# Side-chain edits in a minibinder against a death-on-curing family protein

The target was a death-on-curing family protein from Glycomycetaceae. Its site spanned helices, strands and loops, and presented both nonpolar and charged side chains.

Target sequence: MTKYLDIRDLTHIASRLLDCDEPPVRDWGMLESAAMRPRATVFGTEAYPALHDKVAALIHSIARNRALVDGNKRLAFMAGYMMYGLNGYDLIPPSVDEGEAFIVGIARGDLEVPEIAATQSRWVRRQSL

Starting minibinder, 63 residues: MSYETKPVAIMDDDDDSNNATIFVNVTDSEGKSKQYPYSIEKSEKSEEVVKEYTDYAVEAFEQ

The two are predicted to dock like this:
């Protein structure tokens, strides 16, 4: 069963990334929308059925919705990392340059969910226990 | 103790901040992995500064 982040999880992640008690949320509705997108359904069918698509949808929505005043790219990256972690994977970009280009490209609107999912599938490693 | 350390992303914020965040992944010999975010000044993006943060990440992982 897929494990998801909720708005409280995103808020806590943002607080820790930005080192503040109250993250600078511009639009709580947009933050909630981003948290819920991986669960989206169309007539009872999941819009994002595979894990890679779900995490891609989460990252895309956080980076594009810009629900925070600041730190949207950082939140998007860390949220994607954390969601993979809940589901037994480590998201490990192969280099700083590729990790940066990935998140900047998403934020600019250069990558859509299928492209993001394909990239992520090449970068994840199954967690050791 | 042998660790694999790898900076995996760096990103600027959309505001007027002079800071960026670097993410450093540490993997131990058993394959356990954790990523650590660090705030750095944009003017200090260099190989020496990045290496310093990989050392900090190993110290954090060891605790």
């Amino acid at each position: 069963m897929t494990k998801y982040l909720d708005i409280r999880d995103l808020t806590h992640i943002a607080s820790r990334l930005l080192d503040c008690d109250e993250p600078p949320v511009r639009d709580w509705g947009m933050l909630e929308s981003a948290a819920m997108r991986p669960r989206a359904t169309v007539f009872g069918t999941e819009a994002y059925p595979a894990l890679h698509d779900k995490v891609a949808a989460l990252i895309h929505s956080i980076a594009r919705n810009r629900a925070l005043v600041d730190g949207n790219k950082r939140l998007a990256f860390m949220a994607g990392y954390m969601m993979y972690g809940l589901n037994g994977y480590d998201l490990i970009p192969p280099s700083v340059d590729e990790g940066e280009a990935f998140i900047v490209g998403i934020a600019r609107g250069d990558l859509e969910v299928p492209e993001i999912a394909a990239t992520q599938s090449r970068w994840v490693r199954r967690q050791s226990l | 103790m042998s660790y694999e350390t790898k900076p995996v992303a760096i990103m600027d914020d959309d505001d007027d901040s002079n800071n960026a965040t670097i993410f450093v992944n540490v993997t131990d010999s058993e394959g356990k992995s954790k990523q650590y975010p660090y705030s750095i000044e944009k003017s200090e993006k260099s190989e020496e500064v990045v290496k310093e943060y990989t050392d900090y990440a190993v110290e954090a992982f060891e605790q």

Binding was never measured; all structures and outcomes here came from computational prediction. Each step edited the working design, the best sequence up to that point, and only improvements were carried forward.

## The first strand and the interface margins

Step 1 put alanine in place of Pro7, valine in place of Ala9 and glutamate in place of Lys51. Pro7 had rested on target Val96 and Ala9 on target Phe77 and Gly99, while Lys51 had no lasting partner. Introducing these edits decreased the binder's predicted affinity. The variant could not be placed reliably on the target. Valine may have crowded a tight spot, but its effect was not isolated.

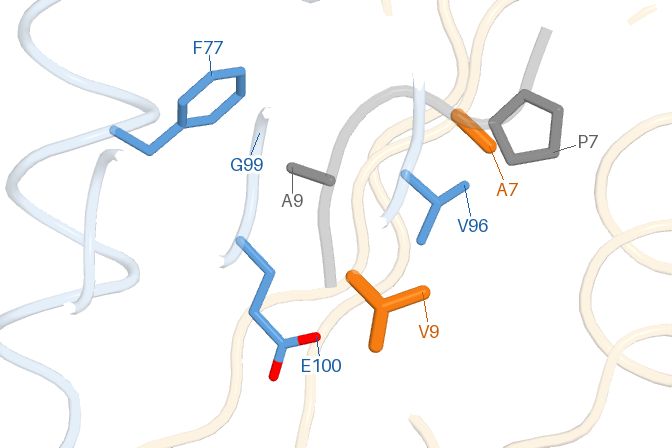
Valine in place of Ala9 and alanine in place of Pro7 near target Phe77, Val96 and Gly99, with old side chains gray, new ones orange and target residues blue. In every panel, a dashed line is a polar contact in that particular model; some don't hold up in repeat predictions, and the text doesn't count them.

Step 2 put arginine in place of Lys45, a loop residue without a persistent target contact. The swap left a stronger predicted binder, which became the working design. Arg45 formed no persistent contact at this stage either, so the contacts did not explain the gain.

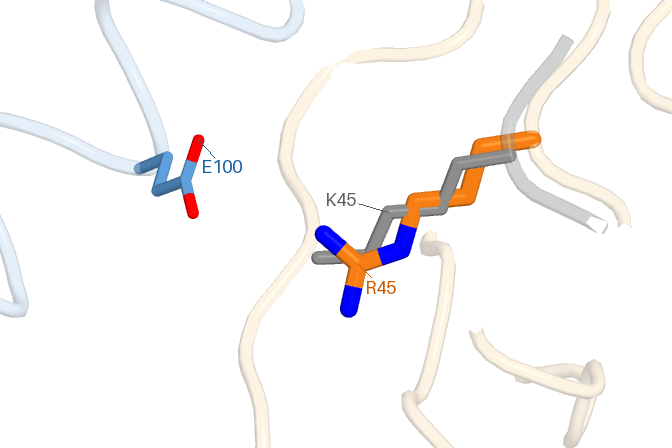
Arginine in place of Lys45, with target Glu100.

Step 3 tried histidine in place of Asn25, which lay against target Ile92 from the binder's second strand. Predicted binding went down. Histidine touched target Asp90 as well as Ile92, but binder Glu30 lost its backbone hydrogen bond to target Ser128. The larger ring may have shifted this edge of the binder.

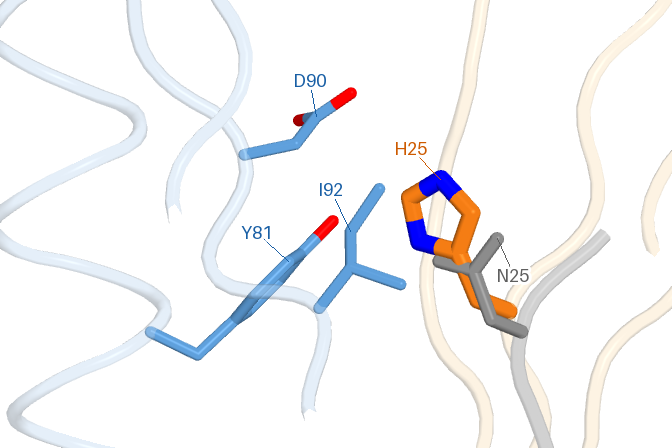
Histidine in place of Asn25, near target Tyr81, Asp90 and Ile92.

Step 4 put leucine in place of Ile10, which had contacted target Val96 and Glu100. With this edit, the modelled binder held the target less firmly. Leucine only grazed those residues, suggesting that isoleucine's branch near the backbone, a shape well suited to strands, fitted this surface better.

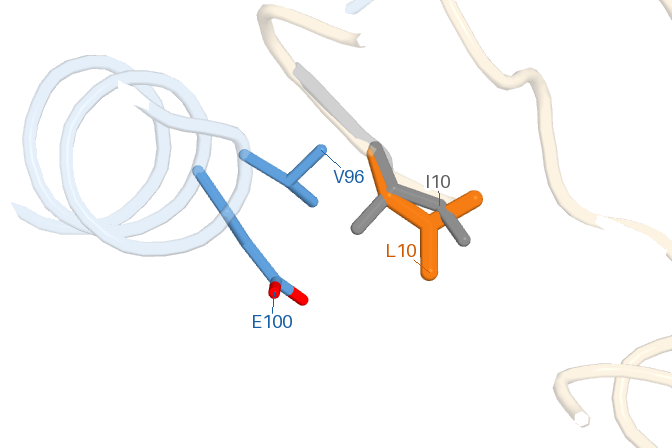
Leucine in place of Ile10, beside target Val96 and Glu100.

Step 5 combined serine in place of Met11, glutamate in place of Lys32 and aspartate in place of Ser33. Met11 had nestled among target Lys73, Arg74, Phe77 and Ile103; Lys32 had brushed target Ser128, and Ser33 target Tyr81, Asp90 and Ile92. The variant's predicted binding fell far short of the working design's. No dependable arrangement emerged. Lost nonpolar packing at position 11 and repulsion from target Asp90 were both plausible causes.

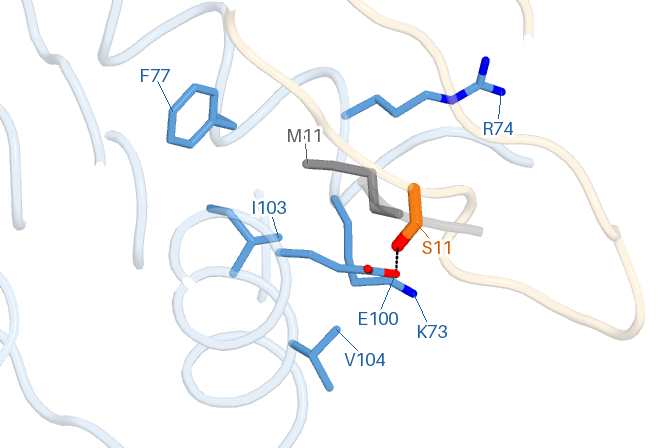
Serine in place of Met11, among target Lys73, Arg74, Phe77 and Ile103.

Step 6 tested glycine in place of Ala9, which sat against target Phe77 and Gly99. Introducing it sharply decreased predicted affinity, and the binder's position became uncertain. Removing the methyl group probably sacrificed a close fit and made the strand more flexible.

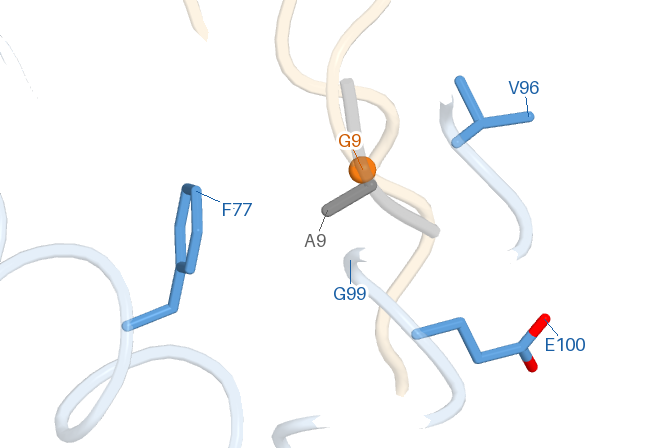
Glycine in place of Ala9, near target Phe77 and Gly99.

Step 7 put leucine in place of Met11, the side chain lying against target Lys73, Arg74, Phe77 and Ile103. This produced a stronger predicted binder, and Leu11 joined Arg45 in the working design. Leucine exchanged the Lys73 contact for one with target Glu100 and kept the rest. Binder Thr21 gained a hydrogen bond to target Arg74, although Ala9 and Ile10 lost some packing. Being less flexible than methionine, leucine may have filled this nonpolar patch at a lower cost in mobility.

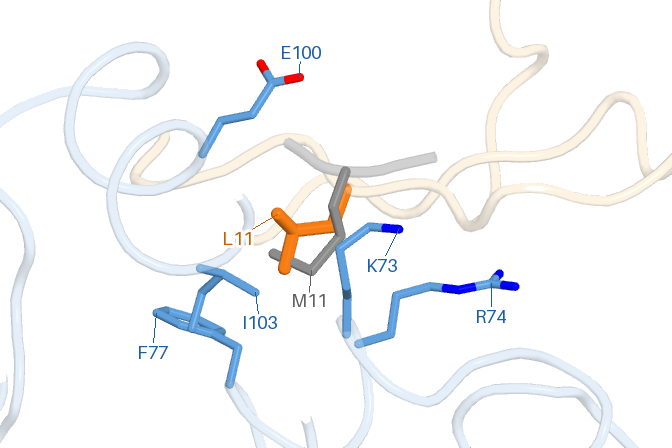
Leucine in place of Met11, among target Lys73, Arg74, Phe77, Glu100 and Ile103.

## The second and third strands and the loops

Step 8 revisited histidine in place of Asn25, which still touched target Ile92, now with Leu11 present. Predicted binding went down. As before, histidine added a contact with target Asp90 while binder Glu30 lost its bond to target Ser128, suggesting a local misfit independent of position 11.

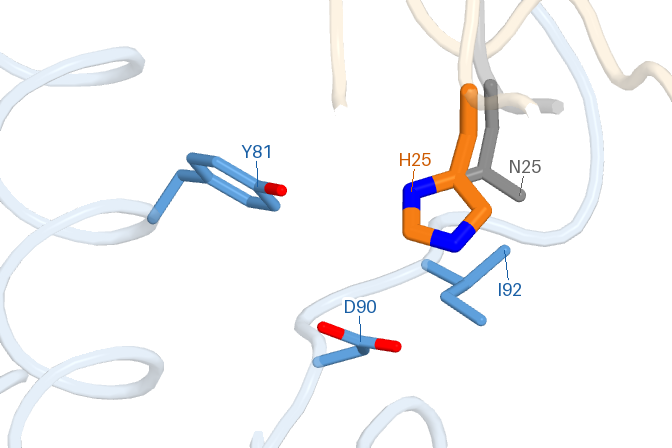
Histidine in place of Asn25, beside target Tyr81, Asp90 and Ile92.

Step 9 put phenylalanine in place of Leu11, tyrosine in place of Asp13 and methionine in place of Lys34. Leu11 had contacted target Arg74, Phe77, Glu100 and Ile103, and Lys34 had skimmed target Tyr81. Asp13, though near target Asp70, had formed a salt bridge with Arg74 and hydrogen bonds to the target backbone at Gly71, Asn72 and Lys73. With these edits, the binder was predicted to hold the target less firmly. Phe11 kept leucine's partners and added Lys73, and Met34 stayed marginal, but Tyr13 merely leaned on Arg74. Losing aspartate's polar network was a likely contributor, though it was not tested alone.

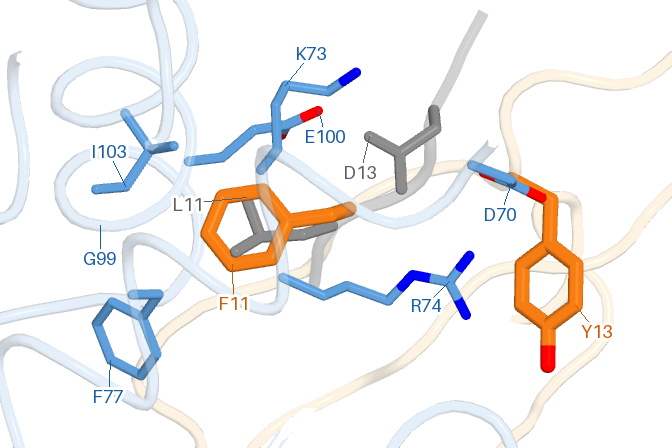
Phenylalanine in place of Leu11 and tyrosine in place of Asp13, near target Asp70, Lys73, Arg74 and Phe77.

Step 10 put threonine in place of Ser33, which only lightly touched target Tyr81, Asp90 and Ile92. In predicted binding, the variant greatly underperformed the working design. Threonine pressed against Asp90 and made a backbone hydrogen bond to Tyr81, but binder Asn25 lost target Ile92, and binder Gly31 and Gln35 lost hydrogen bonds to target Ser128 and Leu91, respectively. The added methyl group may have unseated its neighbors.

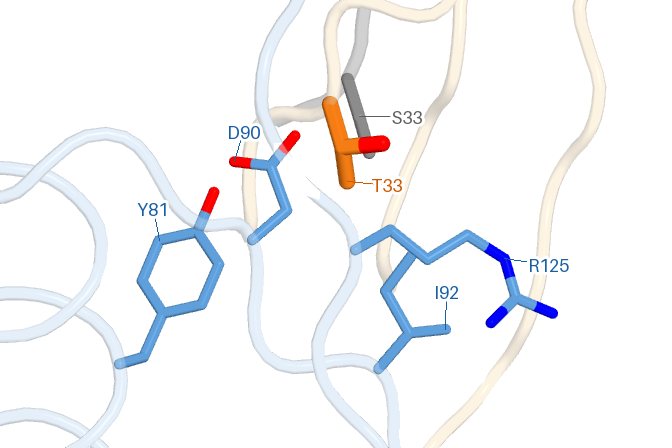
Threonine in place of Ser33, near target Tyr81, Asp90, Ile92 and Arg125.

Step 11 combined methionine in place of Glu30, lysine in place of Gly31 and lysine in place of Arg45. Glu30 and Gly31 had made backbone hydrogen bonds to target Ser128, and Arg45 by now formed a salt bridge with target Glu100. Introducing the edits greatly decreased predicted affinity and left no trustworthy placement. Replacing glycine may have strained the turn into the third strand, and reversing the earlier arginine edit probably added to the cost.

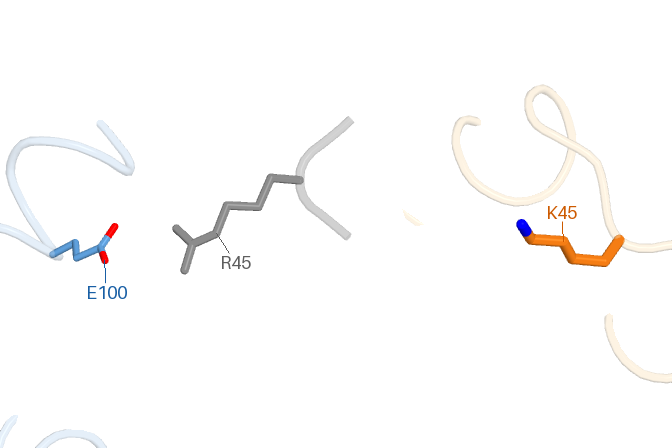
Lysine in place of Arg45 near target Glu100, with the variant overlaid on the earlier design's pose.

Step 12 put aspartate in place of Lys6, glutamate in place of Asp15 and glutamine in place of Phe23. Lys6 had touched target Ile92, Asp15 had abutted the like-charged target Asp70, and Phe23 had covered target Leu17, Phe77 and Met78. The swaps left a far weaker predicted binder with no well-defined position. Exchanging an aromatic ring for a polar amide on this hydrophobic surface was a plausible cause, inseparable from the other edits.

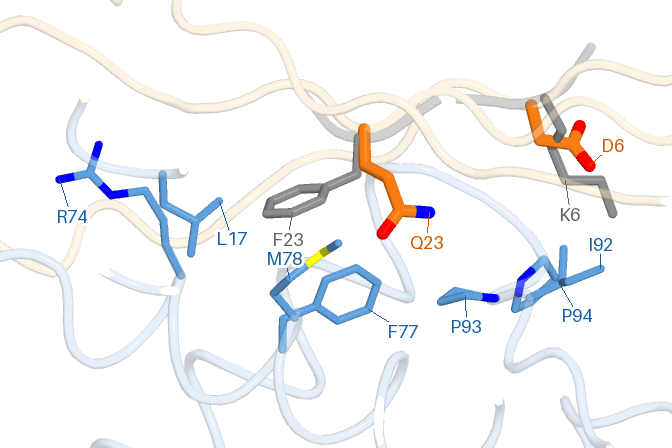
Glutamine in place of Phe23 and aspartate in place of Lys6, overlaid on the earlier design's pose near target Leu17, Phe77, Met78 and Ile92.

Step 13 tried leucine in place of Ile22, which made no sustained target contact. Predicted binding stayed about the same, and the edit was not kept. Leucine also stayed clear of the target, consistent with a side chain pointing away from the interface.

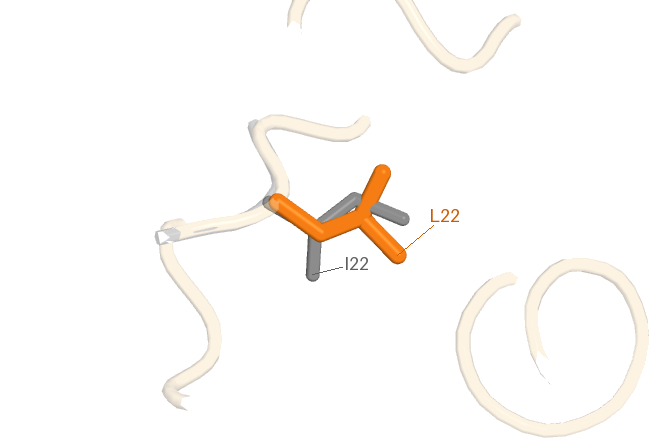
Leucine in place of Ile22, with no target residue near enough to draw.

## The strands around target Arg74 and Phe77

Step 14 put serine in place of Val8, which lay against target Phe77 and Pro93. With serine, the modelled binder held the target less firmly. Ser8 retained Pro93 but lost Phe77. New contacts elsewhere, including a salt bridge from binder Glu4 to target Arg125, apparently could not offset the reduced nonpolar packing and the hydrogen bonds lost by binder Gly31 and Gln35.

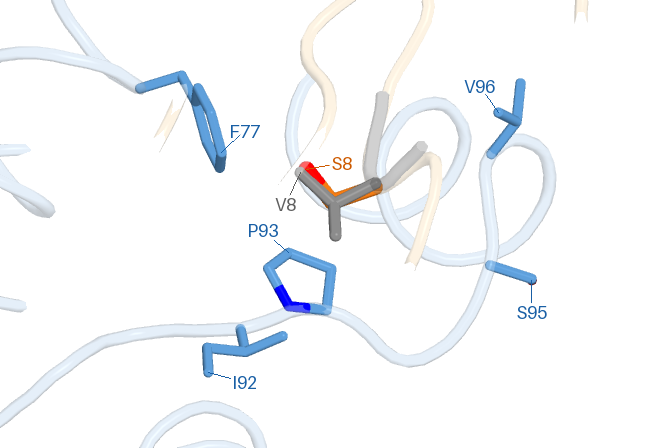
Serine in place of Val8, near target Phe77 and Pro93.

Step 15 combined histidine in place of Val8, tyrosine in place of Leu11 and methionine in place of Asn19. Val8 and Leu11 had shared target Phe77, and Asn19 had grazed target Arg74. The variant's predicted binding lagged far behind the working design's, and no reliable complex emerged. Larger, more polar rings may have fitted poorly around Phe77, although no single edit could be blamed.

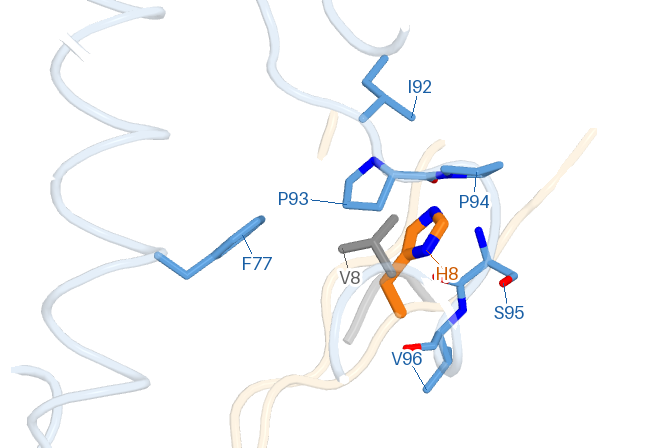
Histidine in place of Val8, near target Phe77, Ile92 and Pro93.

Step 16 put glutamine in place of both Leu11 and Asp15, and serine in place of Glu30. Leu11 had occupied the patch around target Phe77 and Ile103, Asp15 had touched target Asp70, and Glu30 had bonded to target Ser128. Introducing these edits steeply decreased predicted affinity and left the binding geometry unresolved. As in step 5, a polar residue at position 11 was a reasonable but unproven suspect.

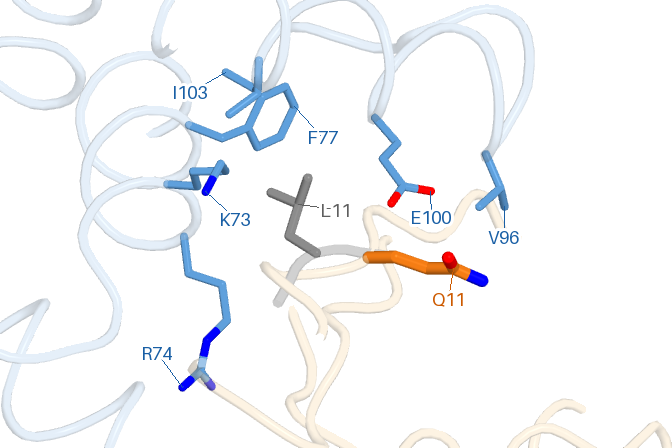
Glutamine in place of Leu11, among target Arg74, Phe77, Glu100 and Ile103.

Step 17 put serine in place of Ala20, which had only glancing contact with target Arg74. The swap left a weaker predicted binder. Serine found no stable partner, and binder Asp15 and Gly31 lost contacts with target Asp70 and Ser128, respectively. The effect may have been indirect, as the local contacts explained little.

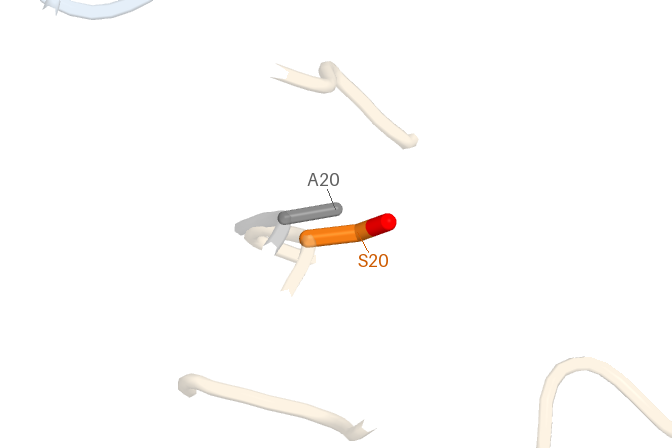
Serine in place of Ala20, with no target residue close enough to show.

Step 18 tested serine in place of Ala9, which now rested only on target Gly99. Predicted binding went down sharply. Serine still touched Gly99, so lost contacts did not explain the result. Together with the glycine and valine variants, it suggested a snug space suited to a methyl group, where a hydroxyl would be costly to bury.

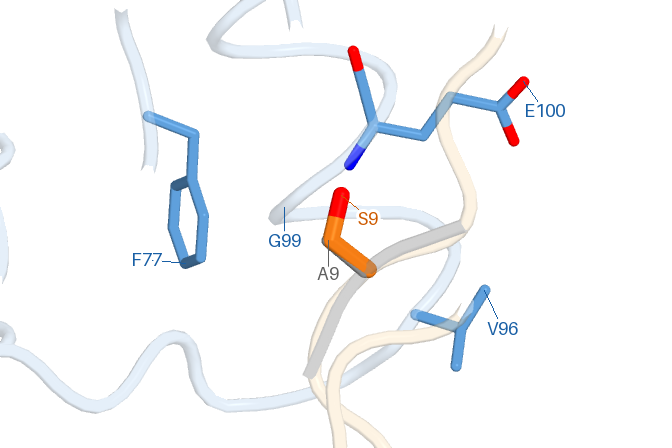
Serine in place of Ala9, near target Phe77, Val96 and Gly99.

Step 19 combined threonine in place of Asn19, leucine in place of Gln35 and serine in place of Thr54. Asn19 had brushed target Arg74, Gln35 had lain against target Tyr81 with hydrogen bonds to it and the Leu91 backbone, and Thr54, in the binder's helix, had no lasting partner. The variant outperformed the working design in predicted binding and replaced it. Leu35 gave up the Leu91 bond but kept its Tyr81 contacts and reached target Phe77 and Met78. Thr19 formed a hydrogen bond to target Arg74, as did binder Ser33 to target Arg125, while Ser54 remained uninvolved. Broader hydrophobic packing and the new bonds may both have helped, but their shares were not separated.

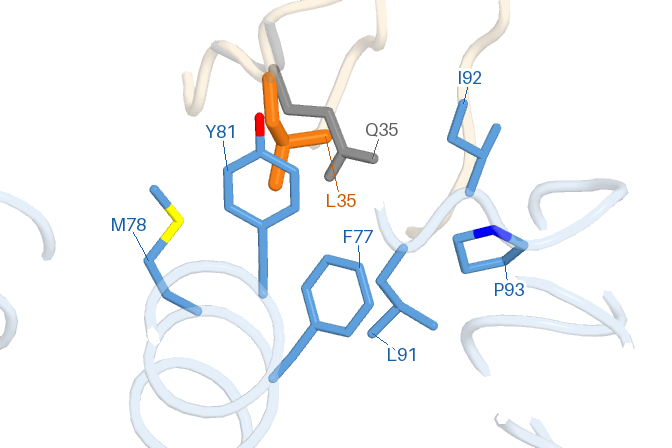
Leucine in place of Gln35, near target Phe77, Met78, Tyr81 and Leu91.

## The interface as a whole

The best design came from step 19 and carried Leu11, Thr19, Leu35, Arg45 and Ser54. Its predicted binding was far better than the starting design's, and its interface was modelled with confidence.

Final sequence: MSYETKPVAILDDDDDSNTATIFVNVTDSEGKSKLYPYSIEKSERSEEVVKEYSDYAVEAFEQ

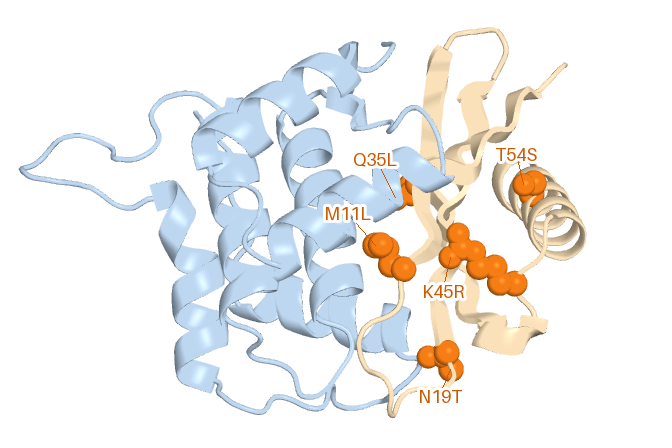
The final complex, with the target pale blue, the binder pale orange and side chains that differ from the start as orange spheres.

The predictions favored a nonpolar binder face centered on target Phe77, formed by Val8, Leu11, Phe23 and Leu35, though the last two were only changed alongside other edits. Shape mattered: leucine surpassed methionine at position 11, isoleucine surpassed leucine at position 10 against target Val96, and position 9, against target Gly99, strongly preferred alanine to glycine or serine.

Around this face, the favored design supplied polar partners. Binder Asp13 engaged target Lys73, Arg74 and the adjoining backbone, Thr19 and Thr21 bonded to target Arg74, and Arg45 paired with target Glu100. Along another edge, compact binder residues were preferred: Asn25 beside target Ile92 and Ser33 beside target Arg125, with the backbone of Glu30 and Gly31 reaching target Ser128.

The predictions argued against placing polar side chains in the nonpolar face, enlarging positions 25 or 33, and, less certainly, giving up Asp13 or Gly31. An added contact did not in itself improve predicted binding, particularly when neighboring hydrogen bonds were lost with it.